Interviewer: The site in question centres on a phenylalanine of the target, the sulfur carrier ThiS from a PVC group bacterium, and the binder is a nanobody.

The target sequence is: MKIQLNGEEREIENDLTIDSLLKQFHLQVKGVAIELNHQVILPHEWQFVSIREGDAIEIVQFVGGGI

The starting nanobody is: QVQLQESGGGLVQPGGSLRLSCIASGRTSSILAAGWFRQVPGKERTFVSGINYRNDATYYVNSVKGRFTISRDRAKNTVYLQMNSLKPEDTAVYYCAASTPDSDELYWGQGTQVTVSS

Computed backbone of the complex, before any changes:
Amino acid sequence: MKIQLNGEEREIENDLTIDSLLKQFHLQVKGVAIELNHQVILPHEWQFVSIREGDAIEIVQFVGGGI
Amino acid sequence: QVQLQESGGGLVQPGGSLRLSCIASGRTSSILAAGWFRQVPGKERTFVSGINYRNDATYYVNSVKGRFTISRDRAKNTVYLQMNSLKPEDTAVYYCAASTPDSDELYWGQGTQVTVSS
């Protein structure tokens, strides 16, 4: 299925959660903020949020919490 | 601490319905999100449906959309999964899960078996 990831179209497998998307791309989960369709999704919610066709996901890494 | 207890599993014919319940106890006011996962023997536990406690937004994997409905009763500290139009592919152990801000790990129930067979 196709999504917008940080403004770029990406093809991903079906039925991913935000948590599994981060793992698939080997992204660090500490110090990261996620927006799904302009709504913030908190880290403790990531495992319960499934990604749909055409979703817009913004991944933002905080300076104090990142690598 | 949060404890979760599932109920409502069983054996049902294809096309049938079941309603799973997950009762939470302990520090239930700290729950941020809850939902259902399922596991088939020899495979990893996979997400089925979730509900966000901040805004009651609901989420489903594509294979259950239109057939399963997640809901909750705030007064009873209970999350439900209404499963309609059940298929043999839905056969699995269903687990309730919840997240809180005090742990990076999910809280899990014991699991309830759902078997869809003629």
């Amino acid at each position: 299925m196709k999504i917008q990831l940080n403004g770029e179209e990406r093809e991903i497998e079906n039925d991913l959660t935000i948590d599994s998307l981060l793992k698939q791309f080997h992204l660090q989960v500490k110090g990261v903020a996620i927006e799904l369709n302009h709504q913030v999704i908190l880290p403790h919610e990531w495992q319960f949020v499934s990604i749909r066709e055409g979703d817009a996901i913004e991944i933002v890494q905080f300076v104090g919490g990142g690598i | 601490q949060v404890q979760l207890q599932e109920s409502g599993g069983g054996l049902v014919q294809p096309g049938g319905s079941l309603r799973l319940s997950c009762i939470a106890s302990g520090r239930t006011s700290s729950i941020l999100a809850a939902g259902w996962f399922r596991q088939v023997p020899g495979k990893e536990r996979t997400f089925v449906s979730g509900i966000n406690y901040r805004n009651d937004a609901t989420y489903y994997v594509n294979s259950v959309k239109g057939r399963f409905t997640i809901s909750r009763d705030r007064a009873k500290n209970t999350v439900y999964l209404q499963m309609n139009s059940l298929k043999p592919e839905d056969t699995a152990v269903y687990y309730c899960a919840a997240s809180t801000p005090d742990s990076d790990e999910l809280y899990w129930g014991q699991g309830t078996q759902v078997t869809v067979s003629s």

Numbering runs sequentially along each chain, with no antibody scheme. How does the nanobody sit?

Designer: Its Ala33, Phe37, Phe47, Ala97 and Leu106 gather around that ring, the target's Phe48. Nearby, CDR1 and CDR3 meet the target's His44, and CDR2 meets its Glu45. Every structure and binding effect here is computed, not measured.

Interviewer: What does Ser99→Pro do in CDR3?

Designer: Predicted affinity falls sharply. Ser99 lies against the target's His44 and hydrogen-bonds to its backbone, whereas the proline variant has no reliable binding pose. Proline cannot donate a hydrogen bond and it constrains the loop, either of which could spoil a close fit.

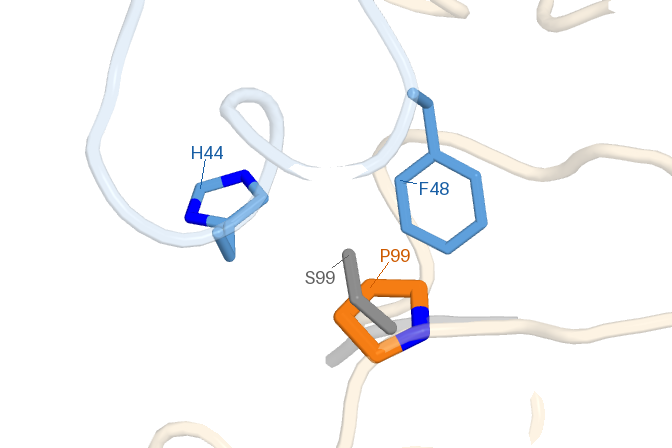
Ser99→Pro near the target's His44 and Phe48, with the old side chain gray, the new one orange and target residues blue. The close-ups each come from a single predicted structure, whose polar contacts are dashed; the text follows the consensus of the predictions, so the two can differ.

Interviewer: And Leu32→Gln, in CDR1?

Designer: That brings a large fall in predicted affinity. Leu32 rests against the target's His44, and with glutamine the complex is no longer modelled with confidence. The histidine ring may need a nonpolar neighbour on this side.

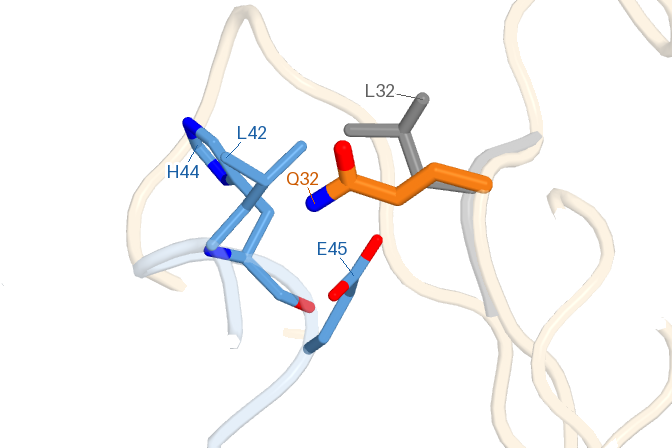
Leu32→Gln laid onto the earlier pose, with the target's Leu42, His44 and Glu45.

Interviewer: How does Gly35→Asn fare, further along CDR1?

Designer: Predicted affinity falls steeply. Gly35 only grazes the target's Phe48, yet the asparagine variant finds no dependable pose. Having no side chain, glycine may leave room that the ring needs.

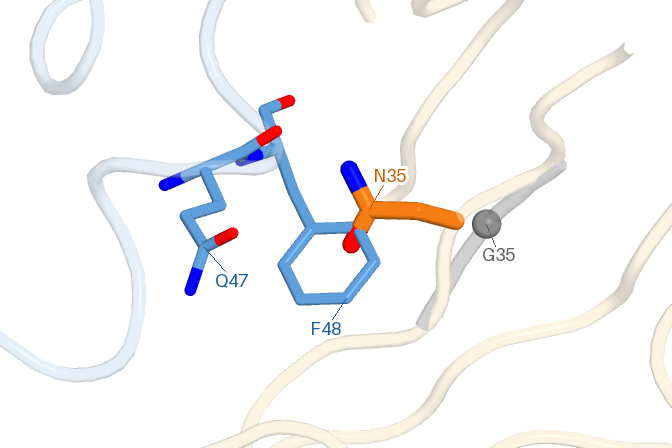
Gly35→Asn superimposed on the earlier pose, beside the target's Gln47 and Phe48.

Interviewer: What about an aromatic residue there, Gly35→Phe?

Designer: The fall in predicted affinity is again large. Aromatic rings often pair well, but glycine's light contact with the target's Phe48 gives way to an uncertain pose. Since a polar and a nonpolar replacement both do this, crowding is the likelier cause.

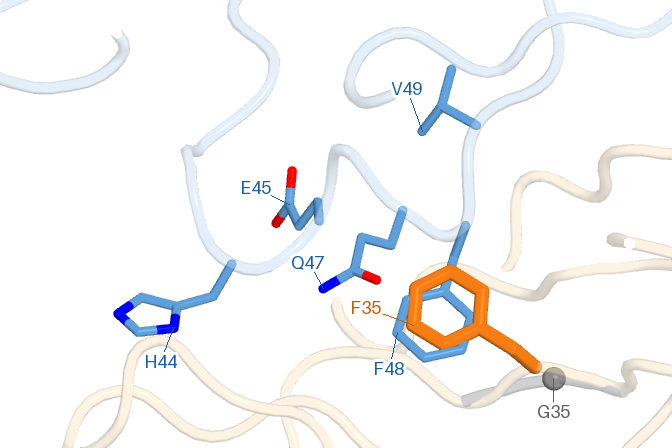
Gly35→Phe laid onto the earlier pose, with the target's His44, Glu45, Gln47, Phe48 and Val49.

Interviewer: What happens with Thr100→Leu/Ser103→Asn, both in CDR3?

Designer: Predicted affinity rises, and this variant becomes the running best. Both original residues hydrogen-bond to the target's His44 through their backbones. Leu100 keeps its bond, while Asn103 only brushes the histidine. These contacts don't explain the gain, and neither replacement can be credited alone.

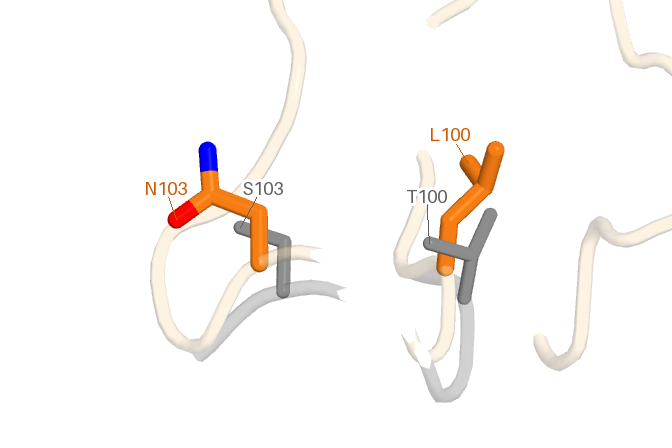
Thr100→Leu/Ser103→Asn, with no target residue close enough to be drawn.

Interviewer: On top of that pair, what does Asn52→Val do in CDR2?

Designer: It produces a large rise in predicted affinity and joins the running best. Asn52 touches the target's Glu45 and hydrogen-bonds to it, and valine keeps only the packing. The binder's Arg54, already the glutamate's salt-bridge partner in the starting design, now packs against it too, while Leu100 loses its backbone bond to His44. Perhaps arginine satisfies the charge well enough that a nonpolar neighbour, cheaper to strip of water, serves better than an amide.

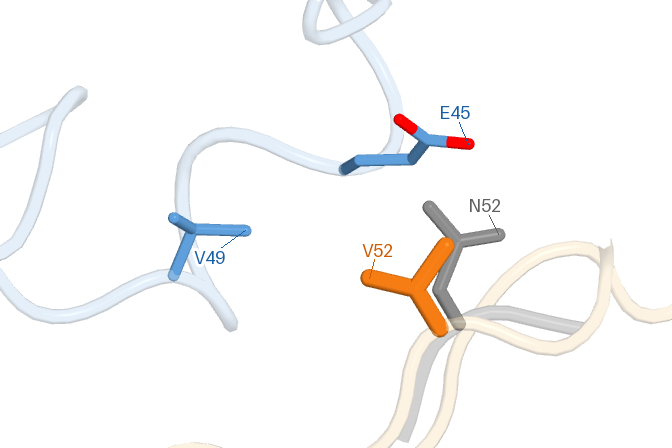
Asn52→Val beside the target's Glu45 and Val49.

Interviewer: How does Ser99→Asn compare with that design?

Designer: Predicted affinity falls, so serine stays. Asparagine still lies against the target's His44 and still bonds to its backbone, so the contacts alone don't account for the loss. The larger amide may fit less comfortably than a hydroxyl.

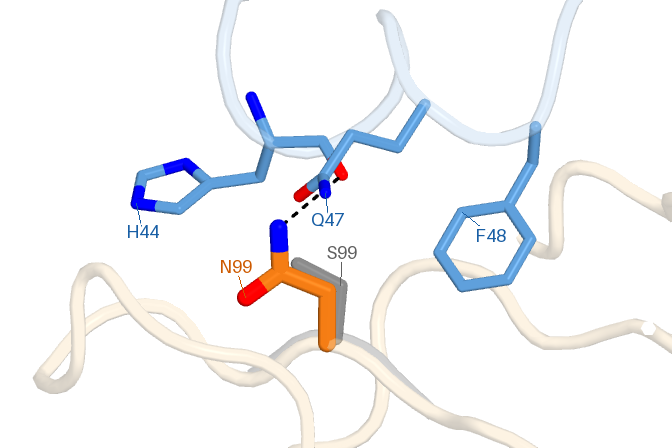
Ser99→Asn with the target's His44, Gln47 and Phe48.

Interviewer: What is the effect of Gly35→Ser?

Designer: Predicted affinity falls a long way. With serine in place of the glycine that skims the target's Phe48, no trustworthy pose emerges. Even a small side chain seems too much, although the backbone may also depend on glycine's flexibility.

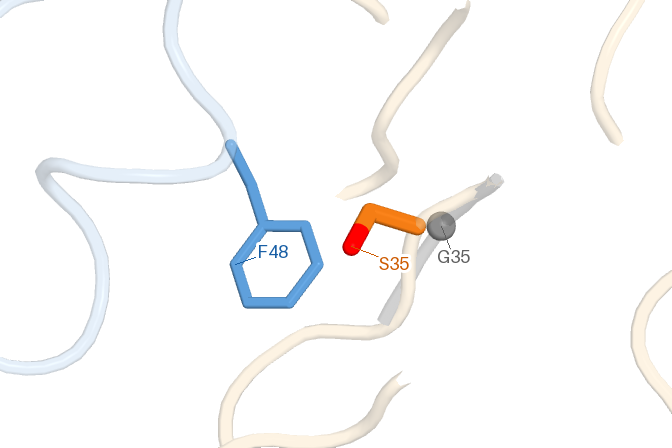
Gly35→Ser superimposed on the earlier pose, next to the target's Phe48.

Interviewer: And next door, Ala34→Ser?

Designer: Predicted affinity is essentially unchanged, and alanine is kept. Either residue makes only glancing contact with the target's Phe48, so the added hydroxyl appears to matter little. Leu100 regains its backbone bond to His44, with no evident benefit.

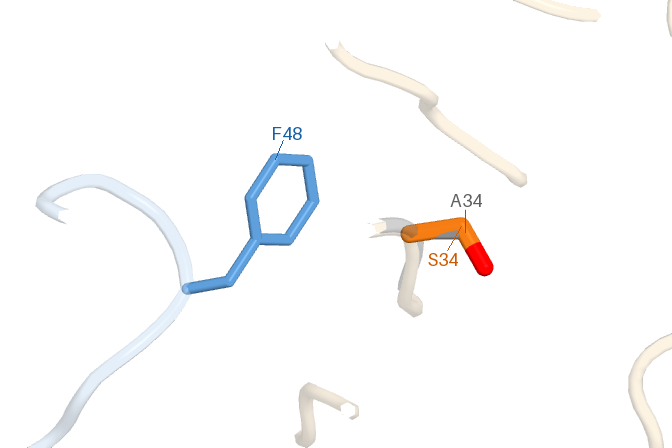
Ala34→Ser near the target's Phe48.

Interviewer: What does Val52→Leu do?

Designer: It leaves predicted affinity about level, so the running best keeps valine. Leucine maintains the contact with the target's Glu45 and also reaches Val49. Both branched nonpolar side chains seem to suit this spot, and the extra reach adds nothing clear.

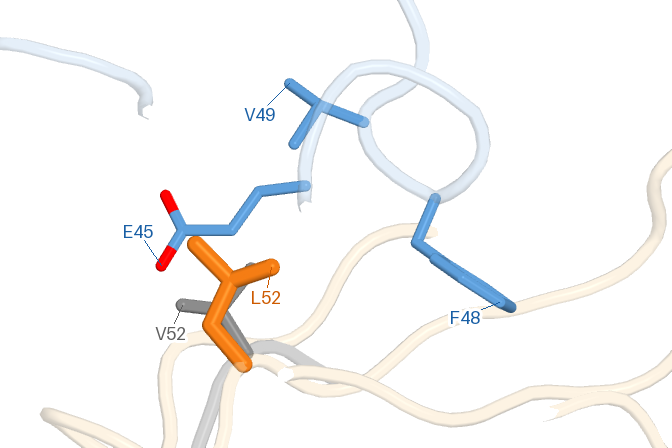
Val52→Leu with the target's Glu45, Phe48 and Val49.

Interviewer: How about Ser99→Asp?

Designer: Predicted affinity falls heavily. Aspartate still touches the target's His44, but its hydrogen bond goes to the histidine's side chain instead of the backbone. A carboxylate cannot donate a bond as serine's hydroxyl can, and partly burying its charge is probably costly. That would explain why it fares worse than the similarly sized asparagine.

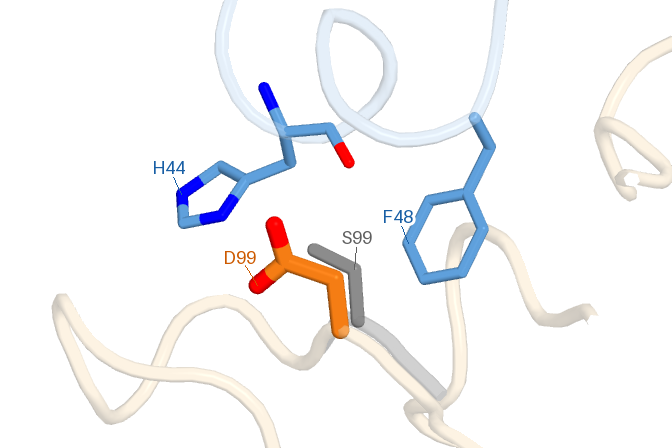
Ser99→Asp beside the target's His44 and Phe48.

Interviewer: What comes of Val52→Lys/Ser99→Met?

Designer: A large fall in predicted affinity. The running best has Val52 against the target's Glu45 and Ser99 bonded to His44, but this variant has no convincing pose. Lysine might seem a natural partner for glutamate, though it could compete with the binder's Arg54. Methionine removes the hydroxyl from a position already sensitive to change. Either or both could be responsible.

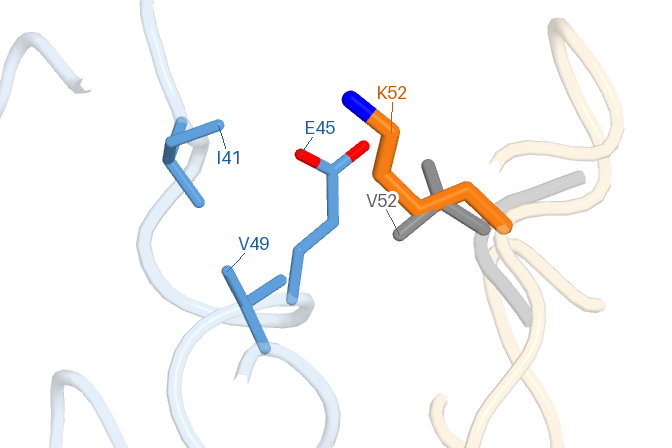
Val52→Lys from this variant, laid onto the earlier pose with the target's Ile41, Glu45 and Val49.

Interviewer: What about Ser30→Thr, in CDR1?

Designer: Predicted affinity hardly moves, and the replacement isn't carried forward. Neither residue has a lasting contact with the target. Elsewhere, Ser99 adds a hydrogen bond to the target's His44 and Leu100 recovers its backbone bond, so such bonds can appear without improving the design.

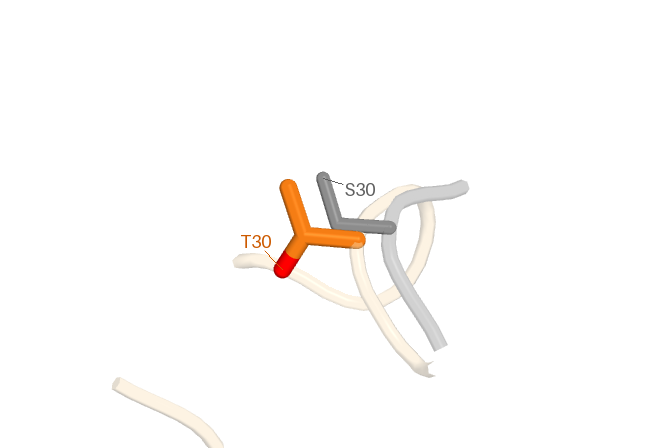
Ser30→Thr, with no target residue near enough to show.

Interviewer: How does Ala34→Ser/Gly35→Val turn out?

Designer: Predicted affinity falls sharply. Both original residues lightly touch the target's Phe48, and the variant cannot be placed with confidence. Because Ala34→Ser alone is neutral on this same design, the valine is the probable cause.

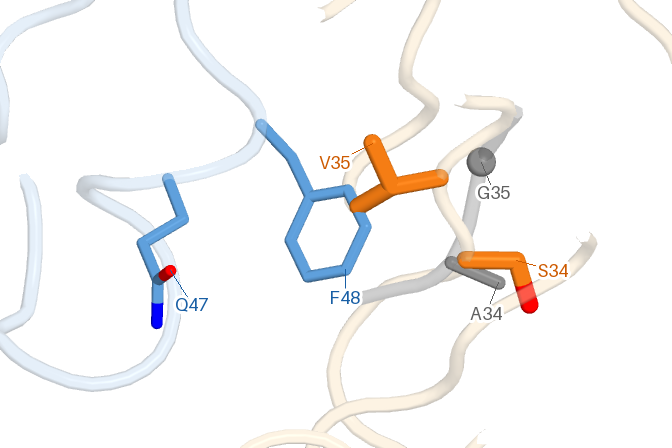
Ala34→Ser/Gly35→Val superimposed on the earlier pose, with the target's Gln47 and Phe48.

Interviewer: And Gly35→Ile?

Designer: Here too the fall in predicted affinity is large, and no reliable pose remains. Isoleucine would usually be a good neighbour for a ring like the target's Phe48, but there appears to be no space for it. Glycine stays.

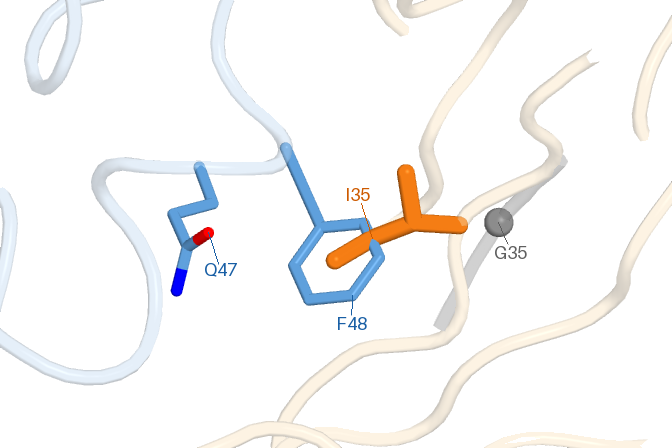
Gly35→Ile laid onto the earlier pose, beside the target's Gln47 and Phe48.

Interviewer: What does Asn55→Ile do in CDR2?

Designer: Predicted affinity rises, making this the running best. Asn55 has no consistent contact with the target, whereas isoleucine settles against the target's Gln39. Leu100 also regains its backbone bond to His44, and Arg54 loses its packing on Glu45 but keeps the salt bridge. Since the Leu100 bond also returns in neutral variants, the new contact is the more plausible source of the gain. Glutamine is polar at its tip, but its carbon stem can support a nonpolar partner.

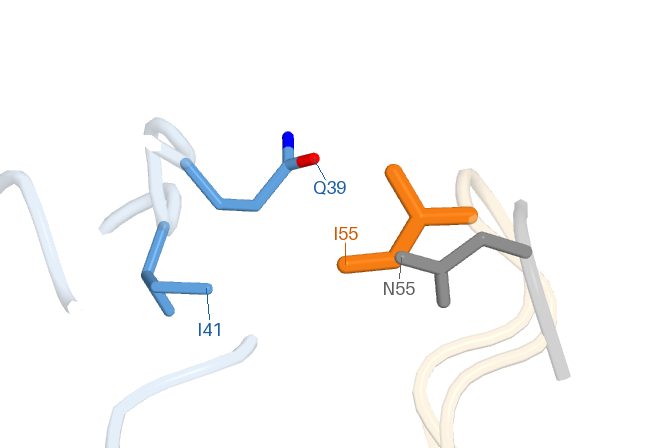
Asn55→Ile with the target's Gln39 and Ile41.

Interviewer: Which design is best overall?

Designer: The one carrying Asn52→Val/Asn55→Ile/Thr100→Leu/Ser103→Asn. Its predicted affinity is far above that of the start, and its interface is modelled with confidence.

Its sequence is: QVQLQESGGGLVQPGGSLRLSCIASGRTSSILAAGWFRQVPGKERTFVSGIVYRIDATYYVNSVKGRFTISRDRAKNTVYLQMNSLKPEDTAVYYCAASLPDNDELYWGQGTQVTVSS

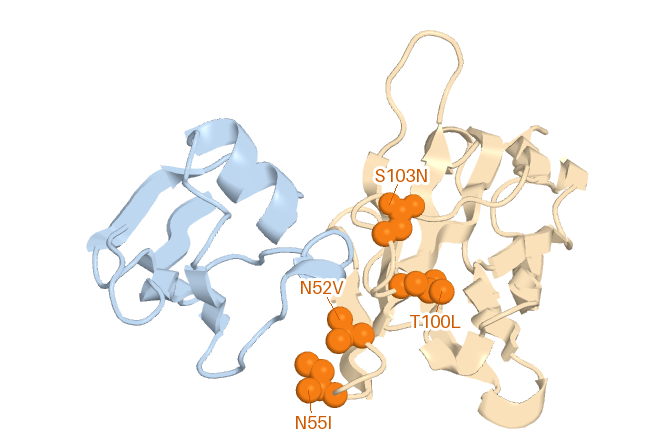
The whole final complex, with the target pale blue, the binder pale orange and the side chains that differ from the start as orange spheres.

Interviewer: So what does this target want from a binder?

Designer: Around the target's Phe48, the predictions favor a nonpolar cradle with room left inside. The binder's Ala33, Phe37, Phe47, Ala97 and Leu106 line it, and position 35 stays glycine.

At the target's His44, they favor leucine at binder position 32 and a small, neutral hydrogen-bond donor, serine, at 99. Leu100 and Asn103 both bond to that histidine through their backbones in the final model, and their benefit is established only as a pair.

At the target's Glu45, they favor a branched nonpolar residue at binder position 52, either valine or leucine, with Arg54 meeting the charge. That arginine also touches the target's Leu42 and bonds to the backbone of Val40, while isoleucine at 55 extends the interface to Gln39.

Further contacts persist but go untested: the binder's Tyr59 against the target's Val49, Tyr60 with Ser50, and Val61 and Asn62 with Asp15. The binder's Lys65 also remains close to the like-charged Arg52 of the target.

The predictions disfavor every side chain tried at binder position 35, glutamine at 32, and proline, aspartate or, less severely, asparagine at 99. They also weigh against combining lysine at 52 with methionine at 99.